# Antibody Fv variants against Stage 0 sporulation protein A homolog

The target was Stage 0 sporulation protein A homolog.

Target sequence: MSIRILIVDDATFMRMMIKNIVTKLGYEVVGEAENGKQAAELYSELKPDLVTMDITMPEMDGIEGVKAIKRIDPNAKIVMCSAMGQQSMVMEAIQSGAMDFIVKPFKQDRIAQAIERVMNR

Starting Fv, numbered sequentially along each chain: VH: QVQLQQSGPRLVRPSQTLSLTCAISGDSVSSTSATWSWIRQSPSRGLEWLGRTYYRSSWRNDYAVSVKSRITVNPDTSRNQFTLQLNSVTPEDTALYYCARKDEKTQEFGLDYWGQGTLVTVSS VL: QSALTQPASVSGSPGQSITISCTGTSSDVRILIFLTWYQQHPDKAPKVLLYYLGDRASGVSSRFSGSKSGNTASLTISGLQAEDQADYHCSSYLNAHTLVFGGGTKLTVL

Backbone model:
């Protein structure tokens, strides 16, 4: 069975890039969200195996999104998406329950490694 | 090619303030992607991160719990440097002191450039 | 009490492989995500060898490799050479605001 992924990023182009890469790796994208609040709502509805979560988003950012999803499902598997200069926010997200991170611009090998590591825990 | 050059006194008396300076070339202390740390090393404790200063919308500091009550790390943008002040020193503060940079532009979480080190002795 | 534990010393003969461990003392395995290995020769500042979970810094020989299992990261040096005699340090973040180092491991090449 394919791993089911929820993609969270406020930028349509970034969601498209992640979607293309994970689909090429053989995974299924079951939903897309534009902020942390929408991510938590869709998490409950879709019950994905993995979430990719951008850090900076309007309304509810990725760190708050991690906290909201972990309150719904303490076993949620979340990989953060980070831009350059956001290492401290990545660390805070990891401390809040995210399990790994990937850095923009996205590289297929890094995304594959992060997903494999997170799914084998 | 980033270079970090340390300066400051090598002998400090107990109860006084240890002050060290780290001058930066090839980068800016106000870089929004860098953090600037002080680390010390002694035979009994090994490497010990003391604290850092960095600019993210405003100047910020993080300090190790063990020294938080005595430490200050300040940037100096006009001279492109940053300083360590450690108050009320004792002989246990005797160590080799380093300044170092961390670059947050990559996935690397390492201190990539280090100063040459300054051995500071705290003794009567 | 250090959050990262390393053996005090390790030794090996030229041509052999050796492994240095770095174990988180917390049950939080996420400390290993930010783990970095440094090599430090006498009278020199530490130099980054491996970062993340085993990626080599630029210019570092493929004889150096990293891995993790559970709450332990490992640095392996294959084809041991005399110039590998040095101190080796691991570091990571306890939280977004606190960097820590392991106690360090002295490698002796016999």
């Amino acid at each position: 069975m394919s791993i089911r992924i929820l993609i969270v990023d406020d930028a349509t182009f970034m969601r498209m890039m992640i979607k293309n890469i994970v689909t090429k790796l053989g995974y299924e994208v079951v939903g897309e969200a534009e902020n942390g609040k929408q991510a938590a709502e869709l998490y409950s509805e879709l019950k994905p195996d993995l979430v990719t979560m951008d850090i900076t988003m309007p309304e509810m950012d990725g760190i708050e999104g991690v906290k909201a999803i972990k309150r719904i499902d303490p076993n949620a598997k979340i990989v953060m998406c980070s831009a350059m200069g956001q290492q401290s926010m990545v660390m805070e997200a990891i401390q809040s329950g995210a399990m790994d991170f990937i850095v923009k611009p996205f590289k297929q090998d890094r995304i594959a490694q992060a997903i494999e590591r997170v799914m084998n825990r | 090619q980033v270079q970090l050059q340390q300066s400051g006194p090598r002998l400090v008396r107990p109860s006084q303030t240890l002050s060290l300076t780290c001058a930066i070339s090839g980068d800016s202390v106000s870089s929004t992607s860098a953090t600037w740390s002080w680390i010390r090393q002694s035979p009994s404790r090994g490497l010990e991160w003391l604290g850092r200063t960095y600019y993210r919308s405003s100047w910020r500091n993080d300090y190790a719990v063990s020294v938080k009550s005595r430490i200050t790390v300040n940037p100096d943008t006009s001279r492109n440097q940053f300083t360590l002040q450690l108050n009320s020193v004792t002989p246990e503060d005797t160590a080799l002191y380093y300044c170092a940079r961390k670059d947050e532009k990559t996935q690397e979480f390492g201190l990539d450039y280090w100063g040459q080190g300054t051995l500071v002795t705290v003794s009567s | 009490q250090s959050a990262l534990t390393q053996p005090a010393s390790v030794s090996g003969s030229p041509g052999q492989s050796i492994t240095i461990s770095c174990t988180g003392t917390s049950s939080d395995v996420r400390i290993l995500i930010f783990l970095t290995w440094y090599q430090q020769h006498p009278d020199k500042a530490p130099k980054v060898l491996l970062y993340y979970l085993g990626d080599r810094a630029s210019g570092v020989s493929s004889r150096f490799s990293g891995s993790k299992s559970g709450n332990t990261a490992s640095l392996t040096i294959s084809g041991l050479q005399a110039e590998d005699q040095a101190d080796y340090h691991c570091s990571s973040y306890l939280n977004a605001h606190t960097l820590v180092f392991g106690g360090g491991t002295k490698l002796t090449v016999l």

All structures and changes in binding described here were predicted by computation, and none was measured.

Design 1. Light alanine 96, which lay in CDR-L3 against target Met91 and Glu92, was mutated to isoleucine. Predicted affinity increased over the starting Fv, and this design became the baseline. Light Ile96 touched the same helical residues, probably covering them more fully with its larger nonpolar side chain. Heavy Gln107 also gained hydrogen bonds to the target, so the benefit may not have been purely local.

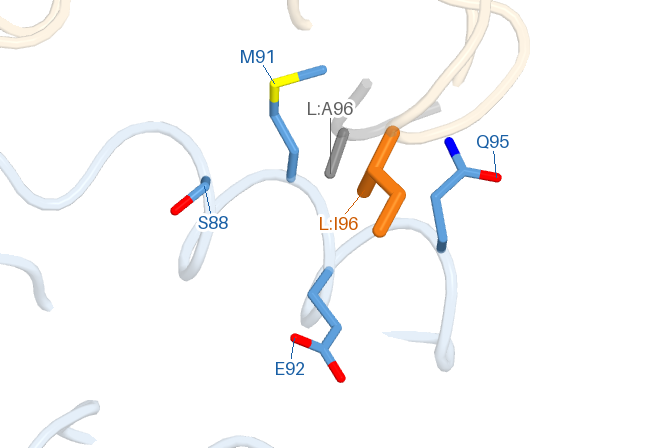
Light alanine 96 to isoleucine, with the old side chain gray, the new one orange, and target Ser88, Met91, Glu92 and Gln95 blue. Each close-up shows one of several predicted models, with close polar atoms joined by dashes; the description keeps to bonds found in a majority of the models.

Design 2. In CDR-H3, heavy lysine 105 was mutated to histidine and heavy glutamate 108 to tyrosine. Their backbones had formed hydrogen bonds with target Gly85 and Gln87, respectively. Predicted affinity was essentially unchanged, and the baseline stayed. Heavy Tyr108 kept its backbone bond, which needed no particular side chain, while heavy His105 only grazed target Met84 and Gly85.

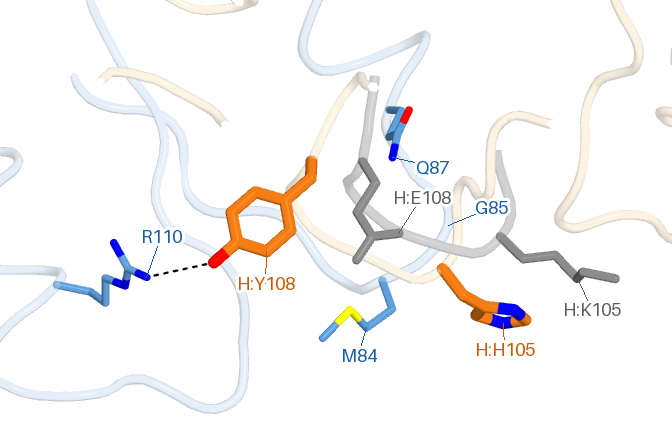
Heavy lysine 105 to histidine and glutamate 108 to tyrosine, with target Met84, Gly85, Gln87 and Arg110.

Design 3. Light tyrosine 52 in CDR-L2 was mutated to leucine. The tyrosine had rested against Phe101 on a target strand, hydrogen bonding to that residue's backbone and to target Asp100. The design was predicted to bind far more weakly and was set aside. The model gave no reliable placement for the complex, so new contacts could not be read. Losing both the ring and its hydroxyl was the likely cause.

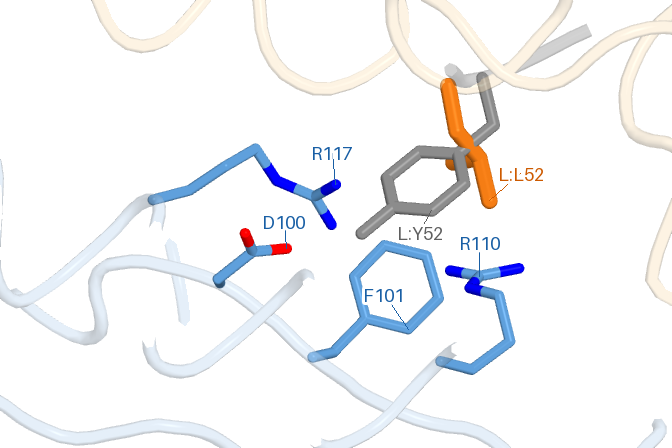
Light tyrosine 52 to leucine, with target Asp100, Phe101, Arg110 and Arg117.

Design 4. Heavy glutamine 107 and light isoleucine 33 were both mutated to phenylalanine. The glutamine had hydrogen bonded to target Ser82 and the Ala83 backbone and touched Val103; the isoleucine, in CDR-L1, had met target Ile94, Met99 and Phe101. Predicted binding stayed about level, and the baseline was retained. Heavy Phe107 spread over a largely nonpolar patch including target Met84, Val90, Phe101 and Val103. Light Phe33 traded target Met99 for Asp100, and light Arg30 lost its hold on target Ile94, so gains and losses may have cancelled.

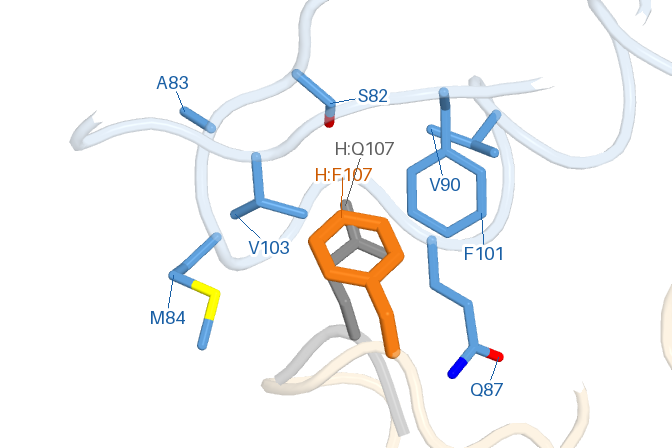
Heavy glutamine 107 to phenylalanine, with target Ser82, Ala83, Met84, Val90, Phe101 and Val103.

Design 5. Heavy glutamine 107 to phenylalanine was paired with light valine 29 to tyrosine. The glutamine had contacted target Ser82, Ala83 and Val103, and the valine, in CDR-L1, only target Arg121. The pair was predicted to strengthen binding and entered the baseline. Heavy Phe107 again covered the nonpolar patch, while light Tyr29 reached target Met99 and hydrogen bonded to its backbone. Either could have helped, since neither mutation was tested alone.

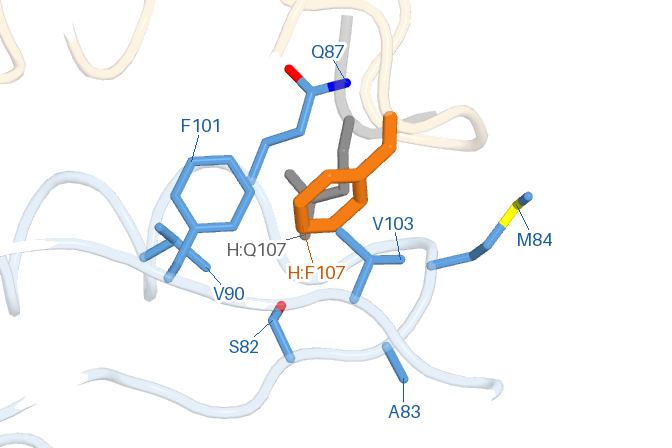
Heavy glutamine 107 to phenylalanine, beside target Ser82, Ala83, Met84, Gln87, Val90, Phe101 and Val103.

Design 6. Heavy phenylalanine 107 was mutated to tryptophan and heavy phenylalanine 109 to leucine. The first had occupied the nonpolar patch, and the second had leaned on target Gln87, Met91 and Phe101. Predicted affinity decreased, and both mutations were dropped. Heavy Trp107 no longer reached target Ala83, Met84 or Val90, and heavy Leu109 made no lasting contact. The tryptophan may have been too bulky, the leucine too short, or both.

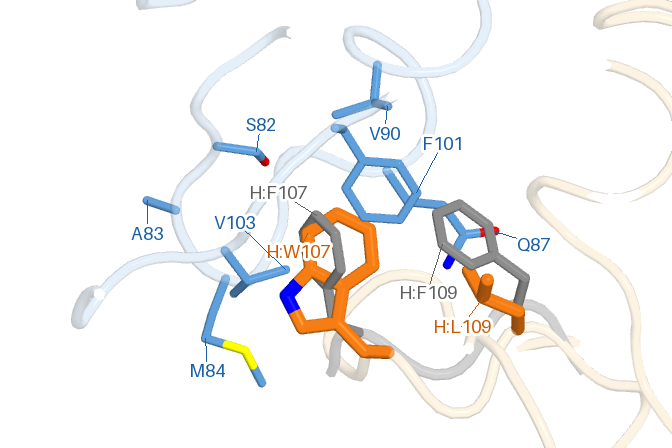
Heavy phenylalanine 107 to tryptophan and phenylalanine 109 to leucine, with target Met84, Gln87, Val90, Phe101 and Val103.

Design 7. Light tyrosine 52 was mutated to phenylalanine. In this baseline it had touched target Phe101 and Val103 and hydrogen bonded to the Phe101 backbone. By the model, the design was less likely to bind, and it was not kept. The ring still met target Phe101, but the hydrogen bond was gone. Because only the hydroxyl had been removed, that group appeared to matter in its own right.

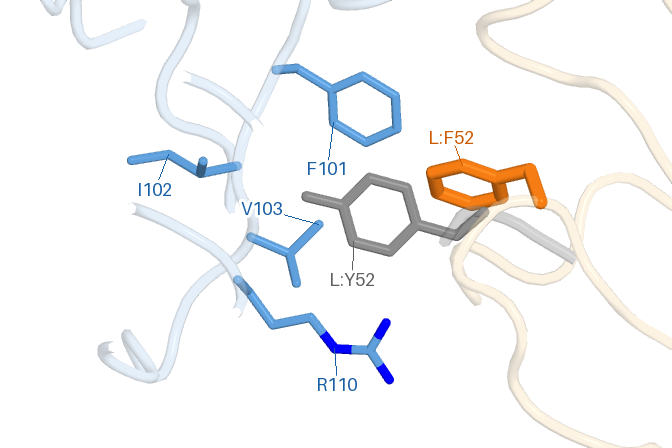
Light tyrosine 52 to phenylalanine, with target Phe101, Ile102, Val103 and Arg110.

Design 8. Light tyrosine 52 was mutated to leucine and light leucine 53 to tryptophan. The tyrosine had held the target strand at Phe101 and Val103, and the leucine had lain against target Arg110. The combination was predicted to weaken binding, so the baseline stood. Light Leu52 touched target Phe101 without a hydrogen bond, and light Trp53 settled against target Arg117. A ring next door apparently could not replace the tyrosine.

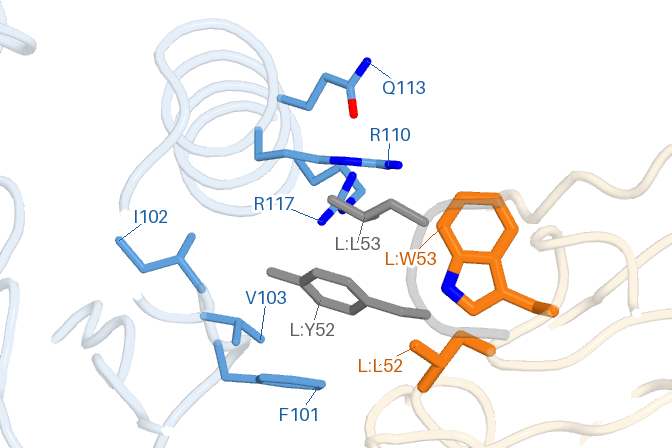
Light tyrosine 52 to leucine and leucine 53 to tryptophan, with target Phe101, Val103, Arg110 and Arg117.

Design 9. Light tyrosine 93, in CDR-L3 against target Met91, was mutated to aspartate. Predicted affinity decreased sharply, and the mutation was discarded. Light Asp93 still touched the methionine, so the contacts alone did not explain the drop. Plausibly, a small charged group that favors water was a poor substitute for a broad ring beside a nonpolar side chain.

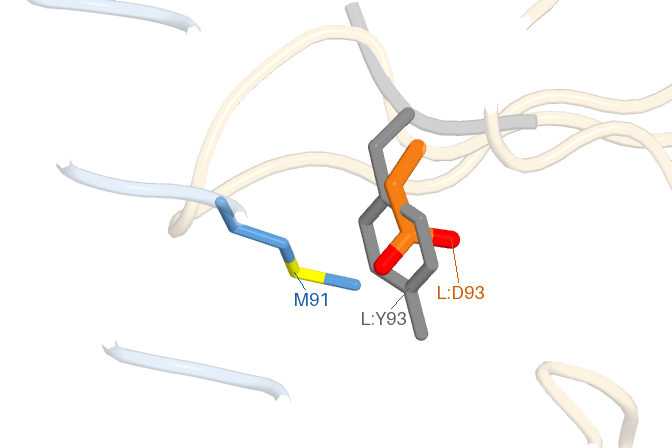
Light tyrosine 93 to aspartate, with target Met91.

Design 10. Heavy aspartate 103 in CDR-H3, whose backbone had hydrogen bonded to target Gln87, was mutated to glutamine. The design was predicted to bind about as tightly as the baseline and was not adopted. Heavy Gln103 only brushed target Gln87, but heavy Lys102 gained a hydrogen bond to it, perhaps in compensation.

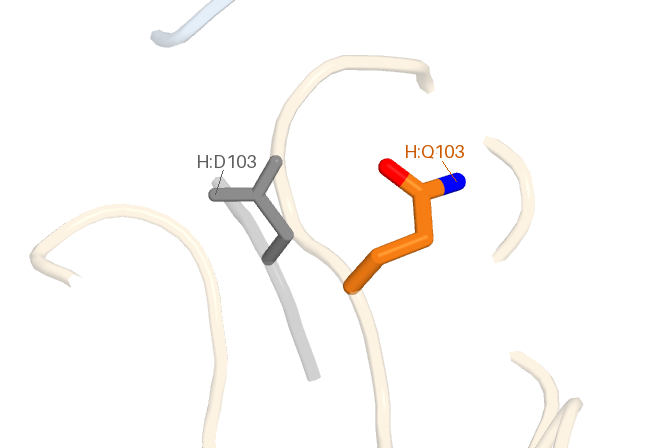
Heavy aspartate 103 to glutamine, with no target residue near enough to be drawn.

Design 11. Light tyrosine 52 was mutated to glutamate and light aspartate 55 to glycine. The tyrosine had engaged target Phe101 and Val103, and the aspartate had formed a salt bridge with target Arg110. This design was predicted to bind more weakly and went no further. Light Glu52 still touched target Phe101 but sat near the negative charge of target Asp100, and light Gly55 had no stable contact. Repulsion, the missing tyrosine and the lost salt bridge could each have contributed.

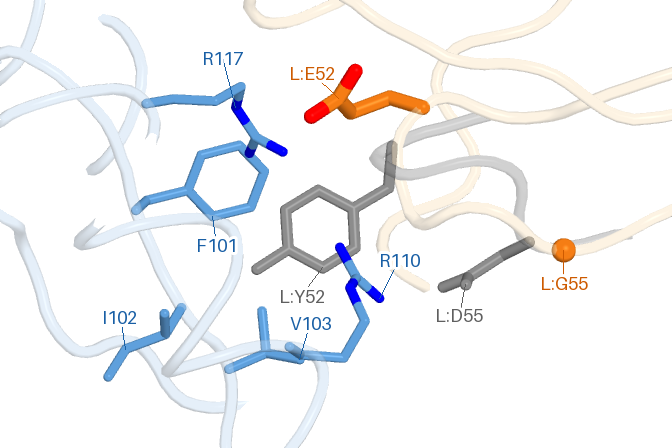
Light tyrosine 52 to glutamate and aspartate 55 to glycine, with target Phe101, Val103, Arg110 and Arg117.

Design 12. Heavy lysine 105 was mutated to histidine and light leucine 53 to proline. The lysine had only skimmed the target loop at Met84 and Gly85, and the leucine had contacted target Arg110. Predicted affinity increased, and both mutations joined the baseline. Heavy His105 sat against that loop with a backbone-to-backbone hydrogen bond to target Gly85, and heavy Thr106 reached target Met84. Light Pro53 made only faint contact with target Arg110 and Arg117. A closer loop fit may have helped, but the histidine had brought no evident gain in design 2, and neither mutation was isolated.

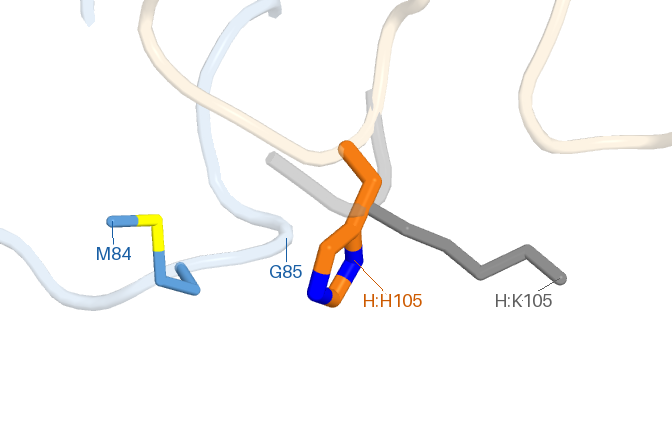
Heavy lysine 105 to histidine, with target Met84 and Gly85.

Design 13. Heavy phenylalanine 107 was mutated to arginine. The ring had contacted target Ala83, Met84, Gln86, Gln87, Val90, Phe101 and Val103. By the model, the design was far less likely to bind, and the baseline was unchanged. Of those partners, heavy Arg107 kept only Val103, and it lay near the like charge of target Arg110. Uncovering the nonpolar patch and adding repulsion probably both hurt.

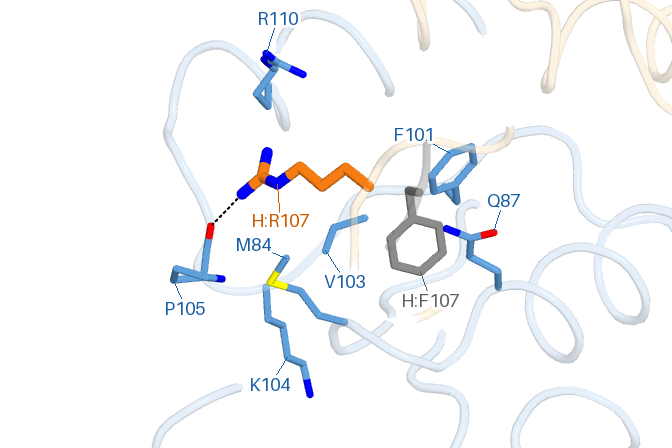
Heavy phenylalanine 107 to arginine, with target Met84, Phe101, Val103, Lys104 and Arg110.

Design 14. Heavy phenylalanine 107, on that same patch, was mutated to methionine. The design was predicted to bind more tightly and became the baseline. Heavy Met107 kept all the ring's partners except target Ala83, while heavy Glu104 and Glu108 regained contact with target Gln87. A flexible nonpolar chain may have fitted the patch more easily than a rigid ring.

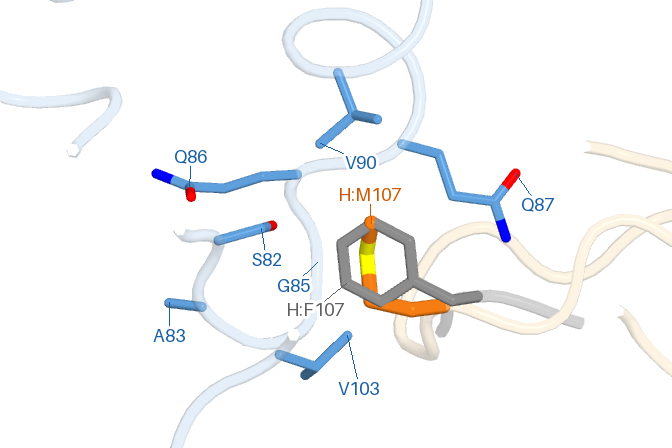
Heavy phenylalanine 107 to methionine, with target Ser82, Ala83, Gln86, Gln87, Val90 and Val103.

Design 15. Light tyrosine 93, still resting on target Met91, was mutated to leucine. The mutation was predicted to weaken binding and was left out. Light Leu93 kept the contact, which left the cause uncertain. The penalty was milder than that of aspartate on an earlier baseline, suggesting that nonpolar character supplied only part of what the tyrosine offered.

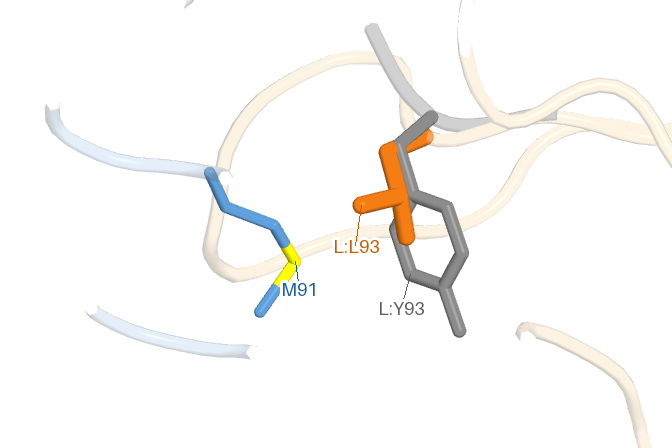
Light tyrosine 93 to leucine, with target Met91.

Design 14 was the best overall and was predicted to bind far more tightly than the starting Fv. Its heavy chain carried lysine 105 to histidine and glutamine 107 to methionine. Its light chain carried valine 29 to tyrosine, leucine 53 to proline and alanine 96 to isoleucine.

Final Fv: VH: QVQLQQSGPRLVRPSQTLSLTCAISGDSVSSTSATWSWIRQSPSRGLEWLGRTYYRSSWRNDYAVSVKSRITVNPDTSRNQFTLQLNSVTPEDTALYYCARKDEHTMEFGLDYWGQGTLVTVSS VL: QSALTQPASVSGSPGQSITISCTGTSSDYRILIFLTWYQQHPDKAPKVLLYYPGDRASGVSSRFSGSKSGNTASLTISGLQAEDQADYHCSSYLNIHTLVFGGGTKLTVL

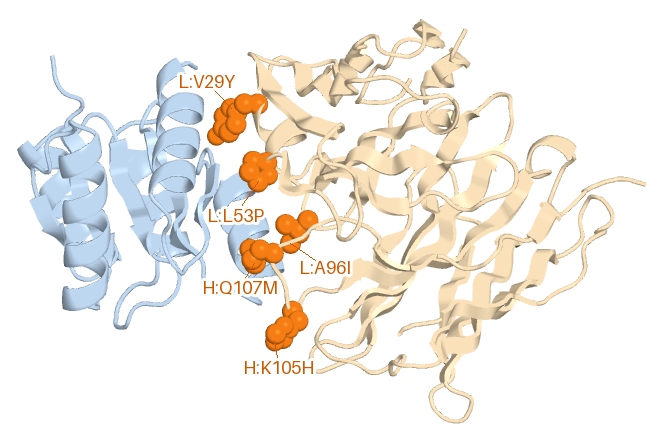
The final complex, with the target pale blue, the Fv pale orange, and side chains that differ from the start as orange spheres.

The predictions favored nonpolar cover for the target surface formed by Met84, Val90, Met91, Ile94, Phe101 and Val103. Methionine served best at heavy 107, while isoleucine at light 96 and tyrosine at light 93 were preferred against target Met91. Heavy Phe109, light Ile33 and light Phe34 completed this cover, though none was varied alone.

Around that core, the predictions favored tyrosine at light 52, whose ring lay on target Phe101 and which, in the final model, hydrogen bonded to target Asp100 and Arg117. The CDR-H3 backbone held target Gly85 and Gln87 and tolerated the side chain changes tried at heavy 103 and 108. Support for heavy His105, light Tyr29, light Pro53 and the salt bridge from light Asp55 to target Arg110 came only from paired mutations. The predictions argued against replacing light Tyr52 or Tyr93, and strongly against arginine at heavy 107 or aspartate at light 93, both of which put a charge where the target offered nonpolar surface.